User: A cysteine in a loop just ahead of a helix marks this site on human nucleoredoxin-like protein 2 (NXNL2). What suits an antibody Fv here?

Target: MVDILGERHLVTCKGATVEAEAALQNKVVALYFAAARCAPSRDFTPLLCDFYTALVAEARRPAPFEVVFVSADGSSQEMLDFMRELHGAWLALPFHDPYRHELRKRYNVTAIPKLVIVKQNGEVITNKGRKQIRERGLACFQDWVEAADIFQNFSV

Starting Fv: VH: QVQLVQSGAEVKKPGSSVKVSCKASGYDFSAYAIHWVRQAPGQGLEWMGEILPVLGEADYNQRFKGRVTITADESTSTAYMELSSLRSEDTAVYYCARPSEEGLVAFDIWGQGTLVTVSS VL: DIVMTQTPLSLSVTPGQPASISCRSSQSLLYVDGETYLHWYLQKPGQSPQLLIYIVSNRFSGVPDRFSGSGSGTDFTLKISRVEAEDVGVYYCMQSTHWPYTFGQGTKLEIK

Folding the sequences together gives this model.
Amino acid sequence: MVDILGERHLVTCKGATVEAEAALQNKVVALYFAAARCAPSRDFTPLLCDFYTALVAEARRPAPFEVVFVSADGSSQEMLDFMRELHGAWLALPFHDPYRHELRKRYNVTAIPKLVIVKQNGEVITNKGRKQIRERGLACFQDWVEAADIFQNFSV
Amino acid sequence: QVQLVQSGAEVKKPGSSVKVSCKASGYDFSAYAIHWVRQAPGQGLEWMGEILPVLGEADYNQRFKGRVTITADESTSTAYMELSSLRSEDTAVYYCARPSEEGLVAFDIWGQGTLVTVSS
Amino acid sequence: DIVMTQTPLSLSVTPGQPASISCRSSQSLLYVDGETYLHWYLQKPGQSPQLLIYIVSNRFSGVPDRFSGSGSGTDFTLKISRVEAEDVGVYYCMQSTHWPYTFGQGTKLEIK
């Protein structure tokens, strides 16, 4: 159960909606604050995509991991184009959801990109997810899943 | 070189407004918040508010809410702070500052400061 | 608002001797991510503040190793192992754990 997203809906890059609770339950959740027009976001997003792909999309036993993009893009079309161009097959808050601003404030996001790793209840595992991925690659996920008390088998 | 360059000193009358500019260079302006901090003569530092330019929405210390407006123009890489209904107590040096990637909201780059003098 | 209290408010130090500045917060500065967002700045005469120490104990790039920070919870210390003439100015602690961000009132360091 993901308390910080409650009964909200999330969207895919194709515009389909899913229930946040169903999509995120029993997973480590990464909140990804970014925007297409910001160069550092464009530089990091492919690295996050490779990380996600290795853990989830191409893994024999997918890891209990999900990314929720919290867009700072200027339009719904810019957001979706960014997701289609550079993102992995993860989820996003809808462009028009004002909760995007509330999450930025809650997690004290003052520069983007920012990757905040959270437990189901919204408690921060780390707000330095971008740095950890750059420095340690896939090894950092083992620390995150242990901190979340998730003991599901997965492969890398 | 990363820097923040502010507009020049101003002398204002009580009841008027002042708008201070802060021009950024050497980094992606839209990706980092710009914060405003003031310092009255012989006094300490007071945080006024911030804006993350990519979002265009500012957040204000409640002590200044209703009198301060912070904006950003991405096309010119310039942030602005406007303080209205000026009083003599608003005489201060006004700084803009950028947070470090390393320290979260630890200001590693500061503008040179803009002295605003409010006198009758 | 979190009140940040510095002691002493003024120091007069002979060059080469150590200096120590205390900063106390009205609430714990430990954030939910396990980090403590307490920072130190130096404002030299006629200049803008400059970052010295971030997250309690990390020296910012270019800061001499004679500067060190320590502490936890509500009590923090900046130490200068050997004061030099260039260290004169006003030292401020700042917290960014709690919104709004707040500064200590400053500690003026002078050479005697």
């Amino acid at each position: 159960m993901v308390d910080i997203l409650g009964e909200r809906h999330l969207v895919t890059c194709k515009g389909a909606t899913v229930e946040a609770e169903a999509a995120l339950q029993n997973k480590v959740v990464a909140l990804y604050f970014a925007a297409a027009r910001c160069a550092p976001s464009r530089d990091f997003t492919p690295l996050l995509c490779d990380f996600y792909t290795a853990l989830v999309a191409e893994a024999r036993r997918p890891a209990p991991f999900e990314v929720v993009f919290v867009s700072a893009d200027g339009s719904s079309q810019e957001m979706l184009d960014f997701m289609r161009e550079l993102h992995g097959a993860w989820l996003a808050l809808p462009f028009h959801d004002p909760y995007r601003h509330e999450l930025r404030k809650r997690y004290n996001v003052t520069a983007i990109p920012k990757l905040v790793i959270v437990k189901q209840n919204g408690e921060v595992i780390t707000n330095k997810g971008r740095k950890q991925i750059r420095e340690r690659g896939l090894a950092c996920f083992q620390d995150w899943v242990e901190a979340a008390d998730i003991f599901q088998n997965f492969s890398v | 070189q990363v820097q923040l360059v502010q507009s020049g000193a101003e002398v204002k009358k009580p009841g008027s407004s002042v708008k201070v500019s802060c021009k950024a260079s050497g980094y992606d302006f839209s990706a980092y918040a710009i914060h405003w901090v003031r310092q009255a003569p012989g006094q300490g530092l007071e945080w006024m508010g911030e804006i993350l330019p990519v979002l265009g929405e500012a957040d204000y210390n409640q002590r200044f809410k209703g009198r301060v407006t912070i904006t950003a123009d991405e096309s010119t890489s310039t942030a602005y702070m406007e303080l209205s209904s000026l009083r003599s107590e608003d005489t201060a040096v006004y700084y803009c500052a950028r947070p470090s990637e390393e320290g979260l909201v630890a200001f590693d780059i500061w503008g040179q400061g803009t002295l605003v003098t409010v006198s009758s | 608002d979190i009140v940040m209290t510095q002691t002493p408010l003024s120091l007069s130090v002979t060059p080469g001797q150590p200096a120590s500045i205390s900063c106390r917060s009205s609430q714990s500065l430990l954030y939910v991510d396990g980090e403590t967002y307490l920072h130190w700045y130096l404002q030299k005469p006629g200049q803008s503040p400059q970052l010295l120490i971030y997250i309690v104990s990390n020296r910012f790039s270019g800061v001499p190793d004679r500067f060190s920070g320590s502490g936890s919870g509500t009590d923090f210390t900046l130490k200068i192992s050997r004061v030099e003439a260039e260290d004169v100015g006003v030292y401020y602690c700042m917290q960014s754990t709690h919104w709004p961000y707040t500064f200590g009132q400053g500690t003026k360091l002078e050479i005697k």

Reply: Every structure and effect on binding described here comes from computation rather than experiment. HC and LC mark the antibody's heavy and light chains, each numbered sequentially; residues without a chain label are the target's.

User: The first round tries HC p.Glu57Tyr, in CDR-H2. What happens?

Reply: The modelled interface deteriorates sharply. The glutamate hydrogen-bonds to His101, on a positively charged helix, while tyrosine yields no reliable pose. Lost charge or added bulk may be responsible. The start remains the running best.

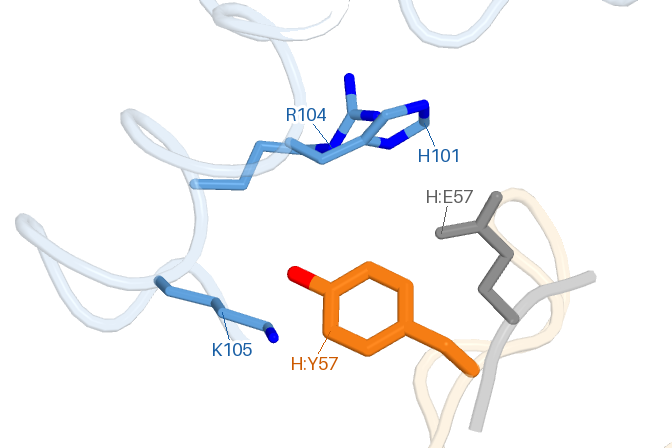
HC p.Glu57Tyr near His101, Arg104 and Lys105, with the old side chain gray, the new one orange and target residues blue. Each close-up shows one of several predicted models, with close polar atoms joined by dashes; a bond that most other predictions lack is treated as absent in the text.

User: And HC p.Ala31Asn, in CDR-H1?

Reply: A large predicted loss, so it is dropped. Alanine nestles against Cys38 and Pro40, its backbone hydrogen-bonded to that of Ile112. The asparagine variant cannot be placed with confidence, perhaps because space is tight.

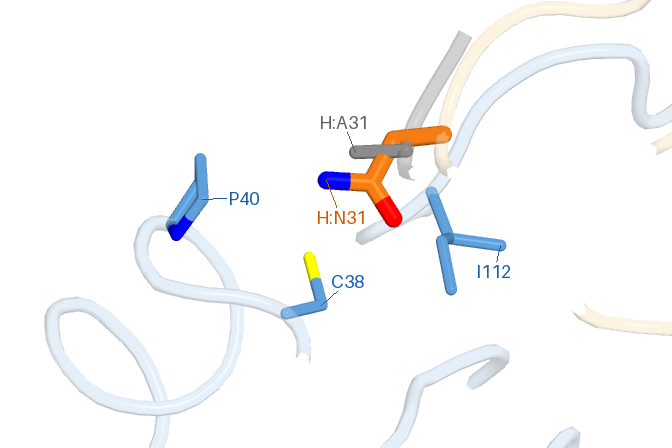
HC p.Ala31Asn with Cys38, Pro40 and Ile112.

User: What about HC p.Ala31Ser?

Reply: A large predicted gain makes this the running best. Serine keeps Pro40 and the backbone bond, and rests against Ile112 instead of Cys38. Elsewhere, Thr110 gains hydrogen bonds from HC His35 and HC Glu50 and contact with HC Pro99, while HC Asp28 loses its bond to the Ala39 backbone. The benefit may come from how the neighbouring residues settle.

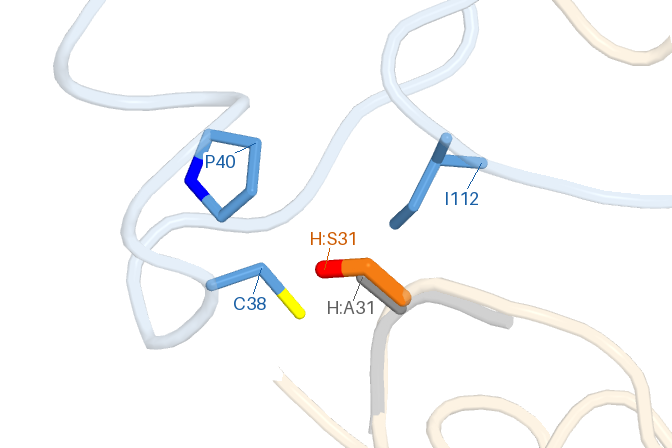
HC p.Ala31Ser with Cys38, Pro40 and Ile112.

User: And HC p.Ser31Ile?

Reply: It is predicted to be very harmful, and serine stays. No dependable pose emerges to show what becomes of the Pro40 and Ile112 contacts. Together with asparagine, this suggests that only small side chains fit, whatever their polarity.

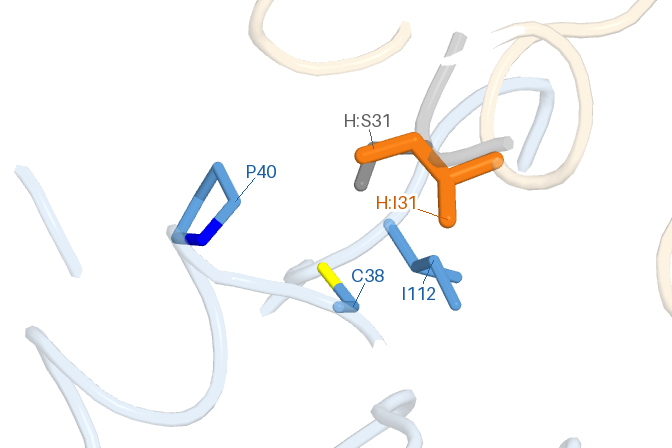
HC p.Ser31Ile with Cys38, Pro40 and Ile112.

User: How does HC p.Ala33Tyr in CDR-H1 fare with HC p.Val105Glu in CDR-H3?

Reply: The modelled interface probably deteriorates, and neither is kept. Tyrosine retains alanine's Thr110 contacts and adds Val109; glutamate hydrogen-bonds to Thr110, where valine only packed, and pairs with Lys114. However, the pose shifts, and HC His35 and HC Glu50 lose their bonds to Thr110. Neither edit can be blamed alone.

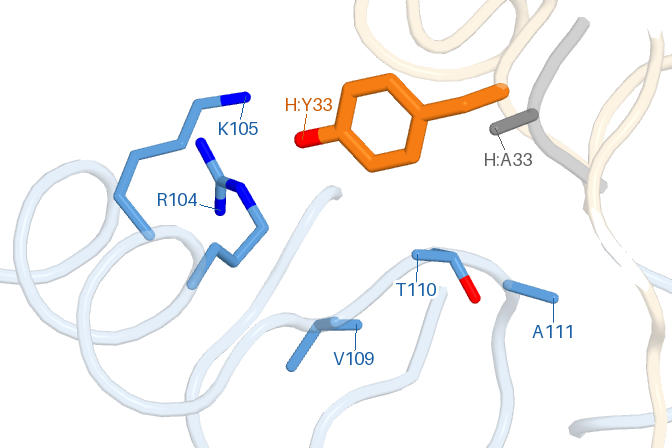
HC p.Ala33Tyr with Arg104, Lys105, Val109, Thr110 and Ala111.

User: The next round pairs HC p.Leu104Asp in CDR-H3 with LC p.Ile55Glu in CDR-L2. What follows?

Reply: The modelled interface improves, and both join the running best. The leucine has no stable contact and the isoleucine only grazes Lys128, whereas both acids form salt bridges to that lysine, although LC Glu35 loses its own. Matching the charge plausibly helps, but each edit's share is unknown.

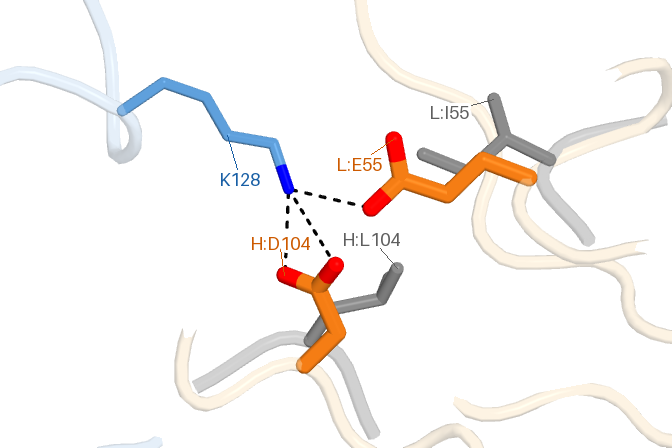
HC p.Leu104Asp and LC p.Ile55Glu with Lys128.

User: What of HC p.Val54His in CDR-H2, together with HC p.Asp104Leu?

Reply: The predicted loss is large, and both are discarded. Valine sits against Cys38, Ala72 and Ile112, with a backbone hydrogen bond to Arg37, and aspartate pairs with Lys128. The variant has no trustworthy pose. Crowding by histidine, the missing charge or both could explain it.

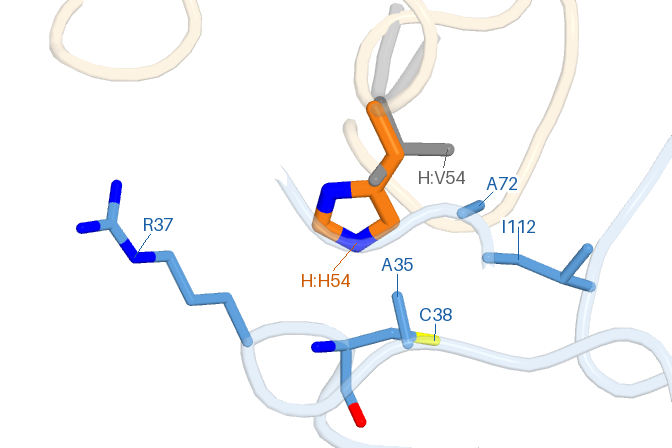
HC p.Val54His with Ala35, Arg37, Cys38, Ala72 and Ile112.

User: And HC p.Leu55Met, in CDR-H2?

Reply: It is predicted to be harmless but no better, so leucine stays. Methionine keeps the contacts with Ala72 and Arg104 and adds His101, while the Lys105 salt bridge passes from HC Asp59 to HC Glu57. Contacts lost elsewhere may offset the extra reach.

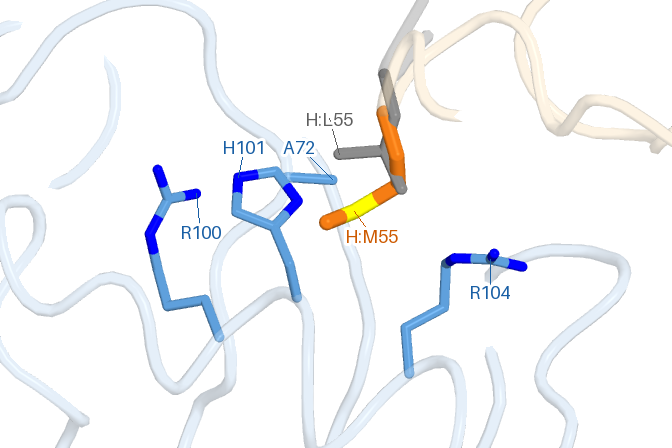
HC p.Leu55Met with Ala72, Arg100, His101 and Arg104.

User: What about HC p.Leu55Trp?

Reply: This is predicted to be helpful and becomes the running best. Beyond leucine's Ala72 and Arg104, tryptophan reaches Phe33, Ser71, Arg100 and His101, hydrogen-bonding to the histidine. Its broad ring appears to fill a hollow between strand and helix.

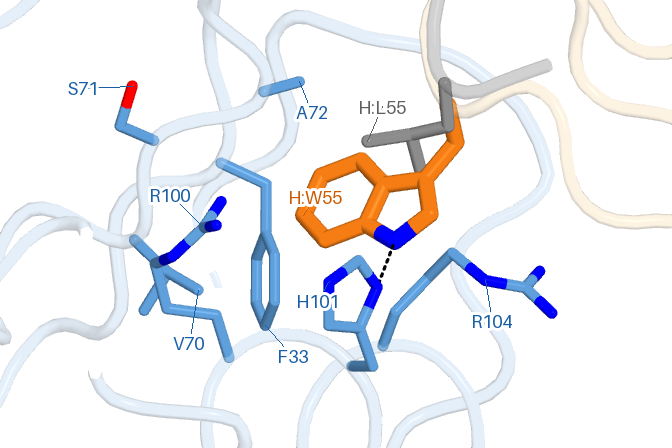
HC p.Leu55Trp with Phe33, Val70, Ser71, Ala72, Arg100, His101 and Arg104.

User: How about HC p.Ser30Val in CDR-H1 plus HC p.Val105Gln?

Reply: The modelled interface holds level, and neither is adopted. At HC position 30, valine firms up a marginal contact with Cys38. Glutamine, replacing a loosely engaged valine, lies against Thr110 and bonds to the Asn108 backbone. CDR-H3 also loses backbone bonds to Thr110 and Arg130, possibly cancelling the additions.

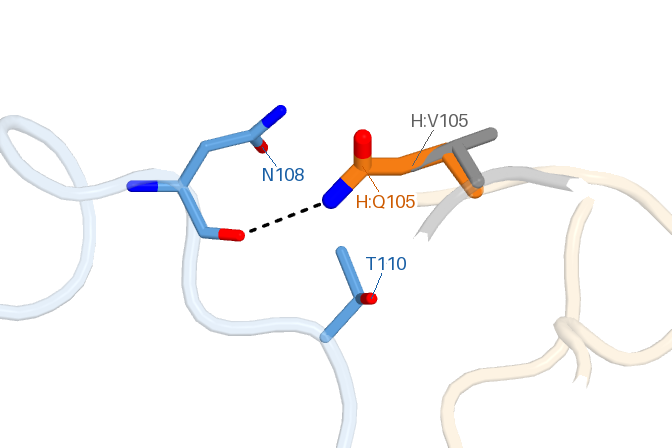
HC p.Val105Gln with Asn108 and Thr110.

User: And HC p.Trp55Asp?

Reply: Little change is predicted, and tryptophan stays. Aspartate gives up most of the ring's packing but keeps Ala72 and forms a salt bridge with Arg104, while HC His35 and HC Glu50 regain their bonds to Thr110. Charge pairing seems able to substitute for bulk here.

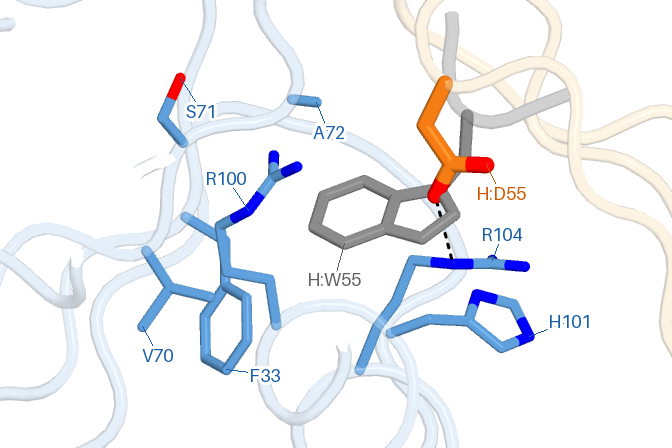
HC p.Trp55Asp with Phe33, Val70, Ser71, Ala72, Arg100, His101 and Arg104.

User: What does HC p.Val105Phe do alongside LC p.Val32Asn, in CDR-L1?

Reply: The pair is predicted to be neutral, leaving the running best unchanged. Like valine, phenylalanine only brushes Asn108 and Thr110, and it scarcely reaches Lys114. LC position 32 skims Val124 either way, so neither new side chain seems to gain a hold.

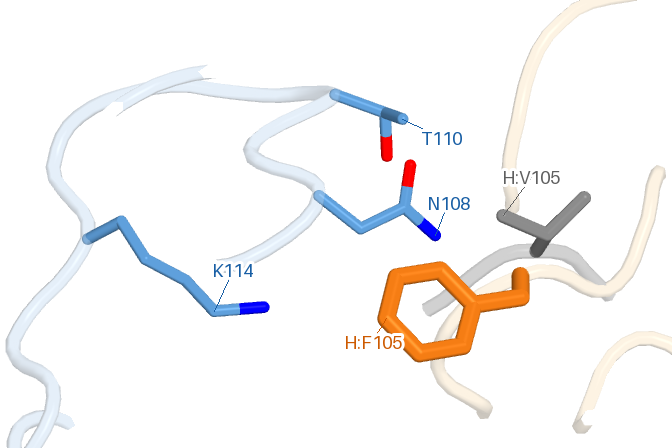
HC p.Val105Phe with Asn108, Thr110 and Lys114.

User: And a round with HC p.Pro99Asp and HC p.Val105Trp, both in CDR-H3?

Reply: A predicted gain, and both are carried forward. Proline and valine make only glancing contacts. Aspartate now hydrogen-bonds to Thr110, while tryptophan lies across Asn108, Thr110 and Asn127 and bonds to the Asn108 backbone. HC Asp104 also picks up Lys114. Tryptophan combines a ring, like phenylalanine, with a hydrogen-bond donor, like glutamine, which may matter, but its effect cannot be separated from the new aspartate's.

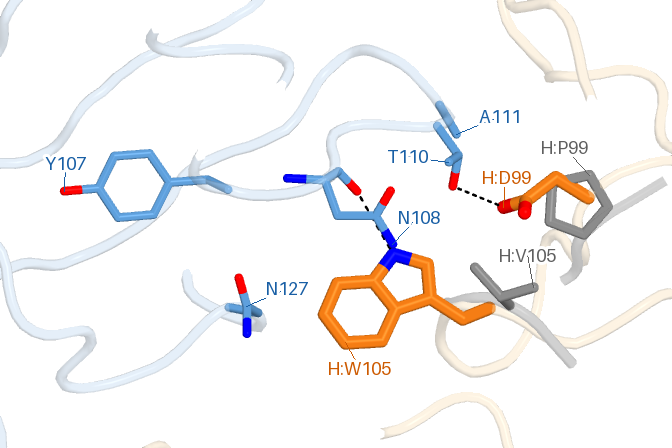
HC p.Val105Trp and HC p.Pro99Asp with Tyr107, Asn108, Thr110, Ala111 and Asn127.

User: What about HC p.Val54Ile?

Reply: No real gain or loss is predicted, so valine stays. Isoleucine keeps Cys38, Ala72 and Ile112 and adds packing against Ala35 and Arg37, but lacks the backbone hydrogen bond to Arg37. That looks like an even trade.

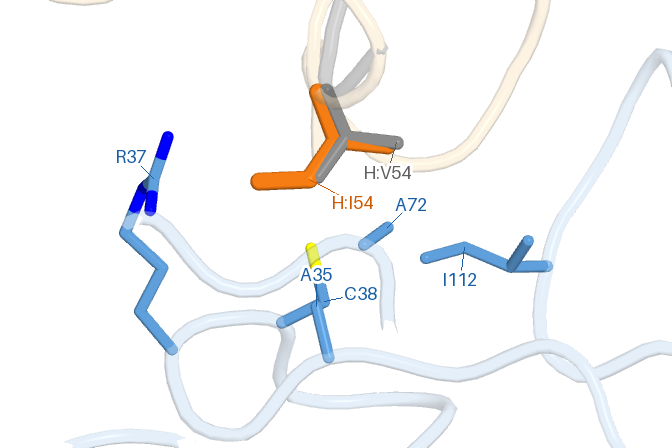
HC p.Val54Ile with Ala35, Arg37, Cys38, Ala72 and Ile112.

User: Which design ranks highest overall?

Reply: The one carrying HC p.Ala31Ser, p.Leu55Trp, p.Pro99Asp, p.Leu104Asp and p.Val105Trp, plus LC p.Ile55Glu. Its interface is confidently modelled and predicted to be far better than the start's.

Its sequence: VH: QVQLVQSGAEVKKPGSSVKVSCKASGYDFSSYAIHWVRQAPGQGLEWMGEILPVWGEADYNQRFKGRVTITADESTSTAYMELSSLRSEDTAVYYCARDSEEGDWAFDIWGQGTLVTVSS VL: DIVMTQTPLSLSVTPGQPASISCRSSQSLLYVDGETYLHWYLQKPGQSPQLLIYEVSNRFSGVPDRFSGSGSGTDFTLKISRVEAEDVGVYYCMQSTHWPYTFGQGTKLEIK

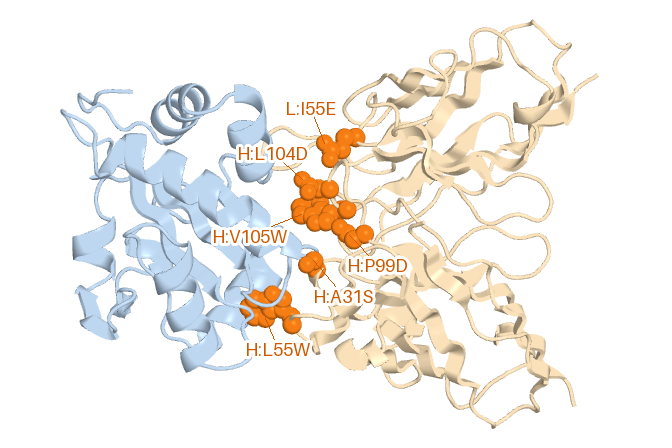
The whole final complex, with the target pale blue, the binder pale orange and side chains that differ from the start as orange spheres.

User: So what does this target want from a binder?

Reply: The predictions favor CDR-H1 pairing its backbone with Thr110 and Ile112, with a small residue, preferably serine, at HC position 31. They favor valine or isoleucine at HC 54 beside Cys38, and at HC 55 either tryptophan for broad packing or aspartate to meet Arg104. Two further preferences are supported only as pairs: acids at HC 104 and LC 55 around Lys128, and HC Asp99 with HC Trp105 on the Thr110 loop.

They argue against asparagine or isoleucine at HC 31, tyrosine in place of HC Glu57, and HC His54 combined with HC Leu104. Less certainly, they disfavor HC Tyr33 with HC Glu105.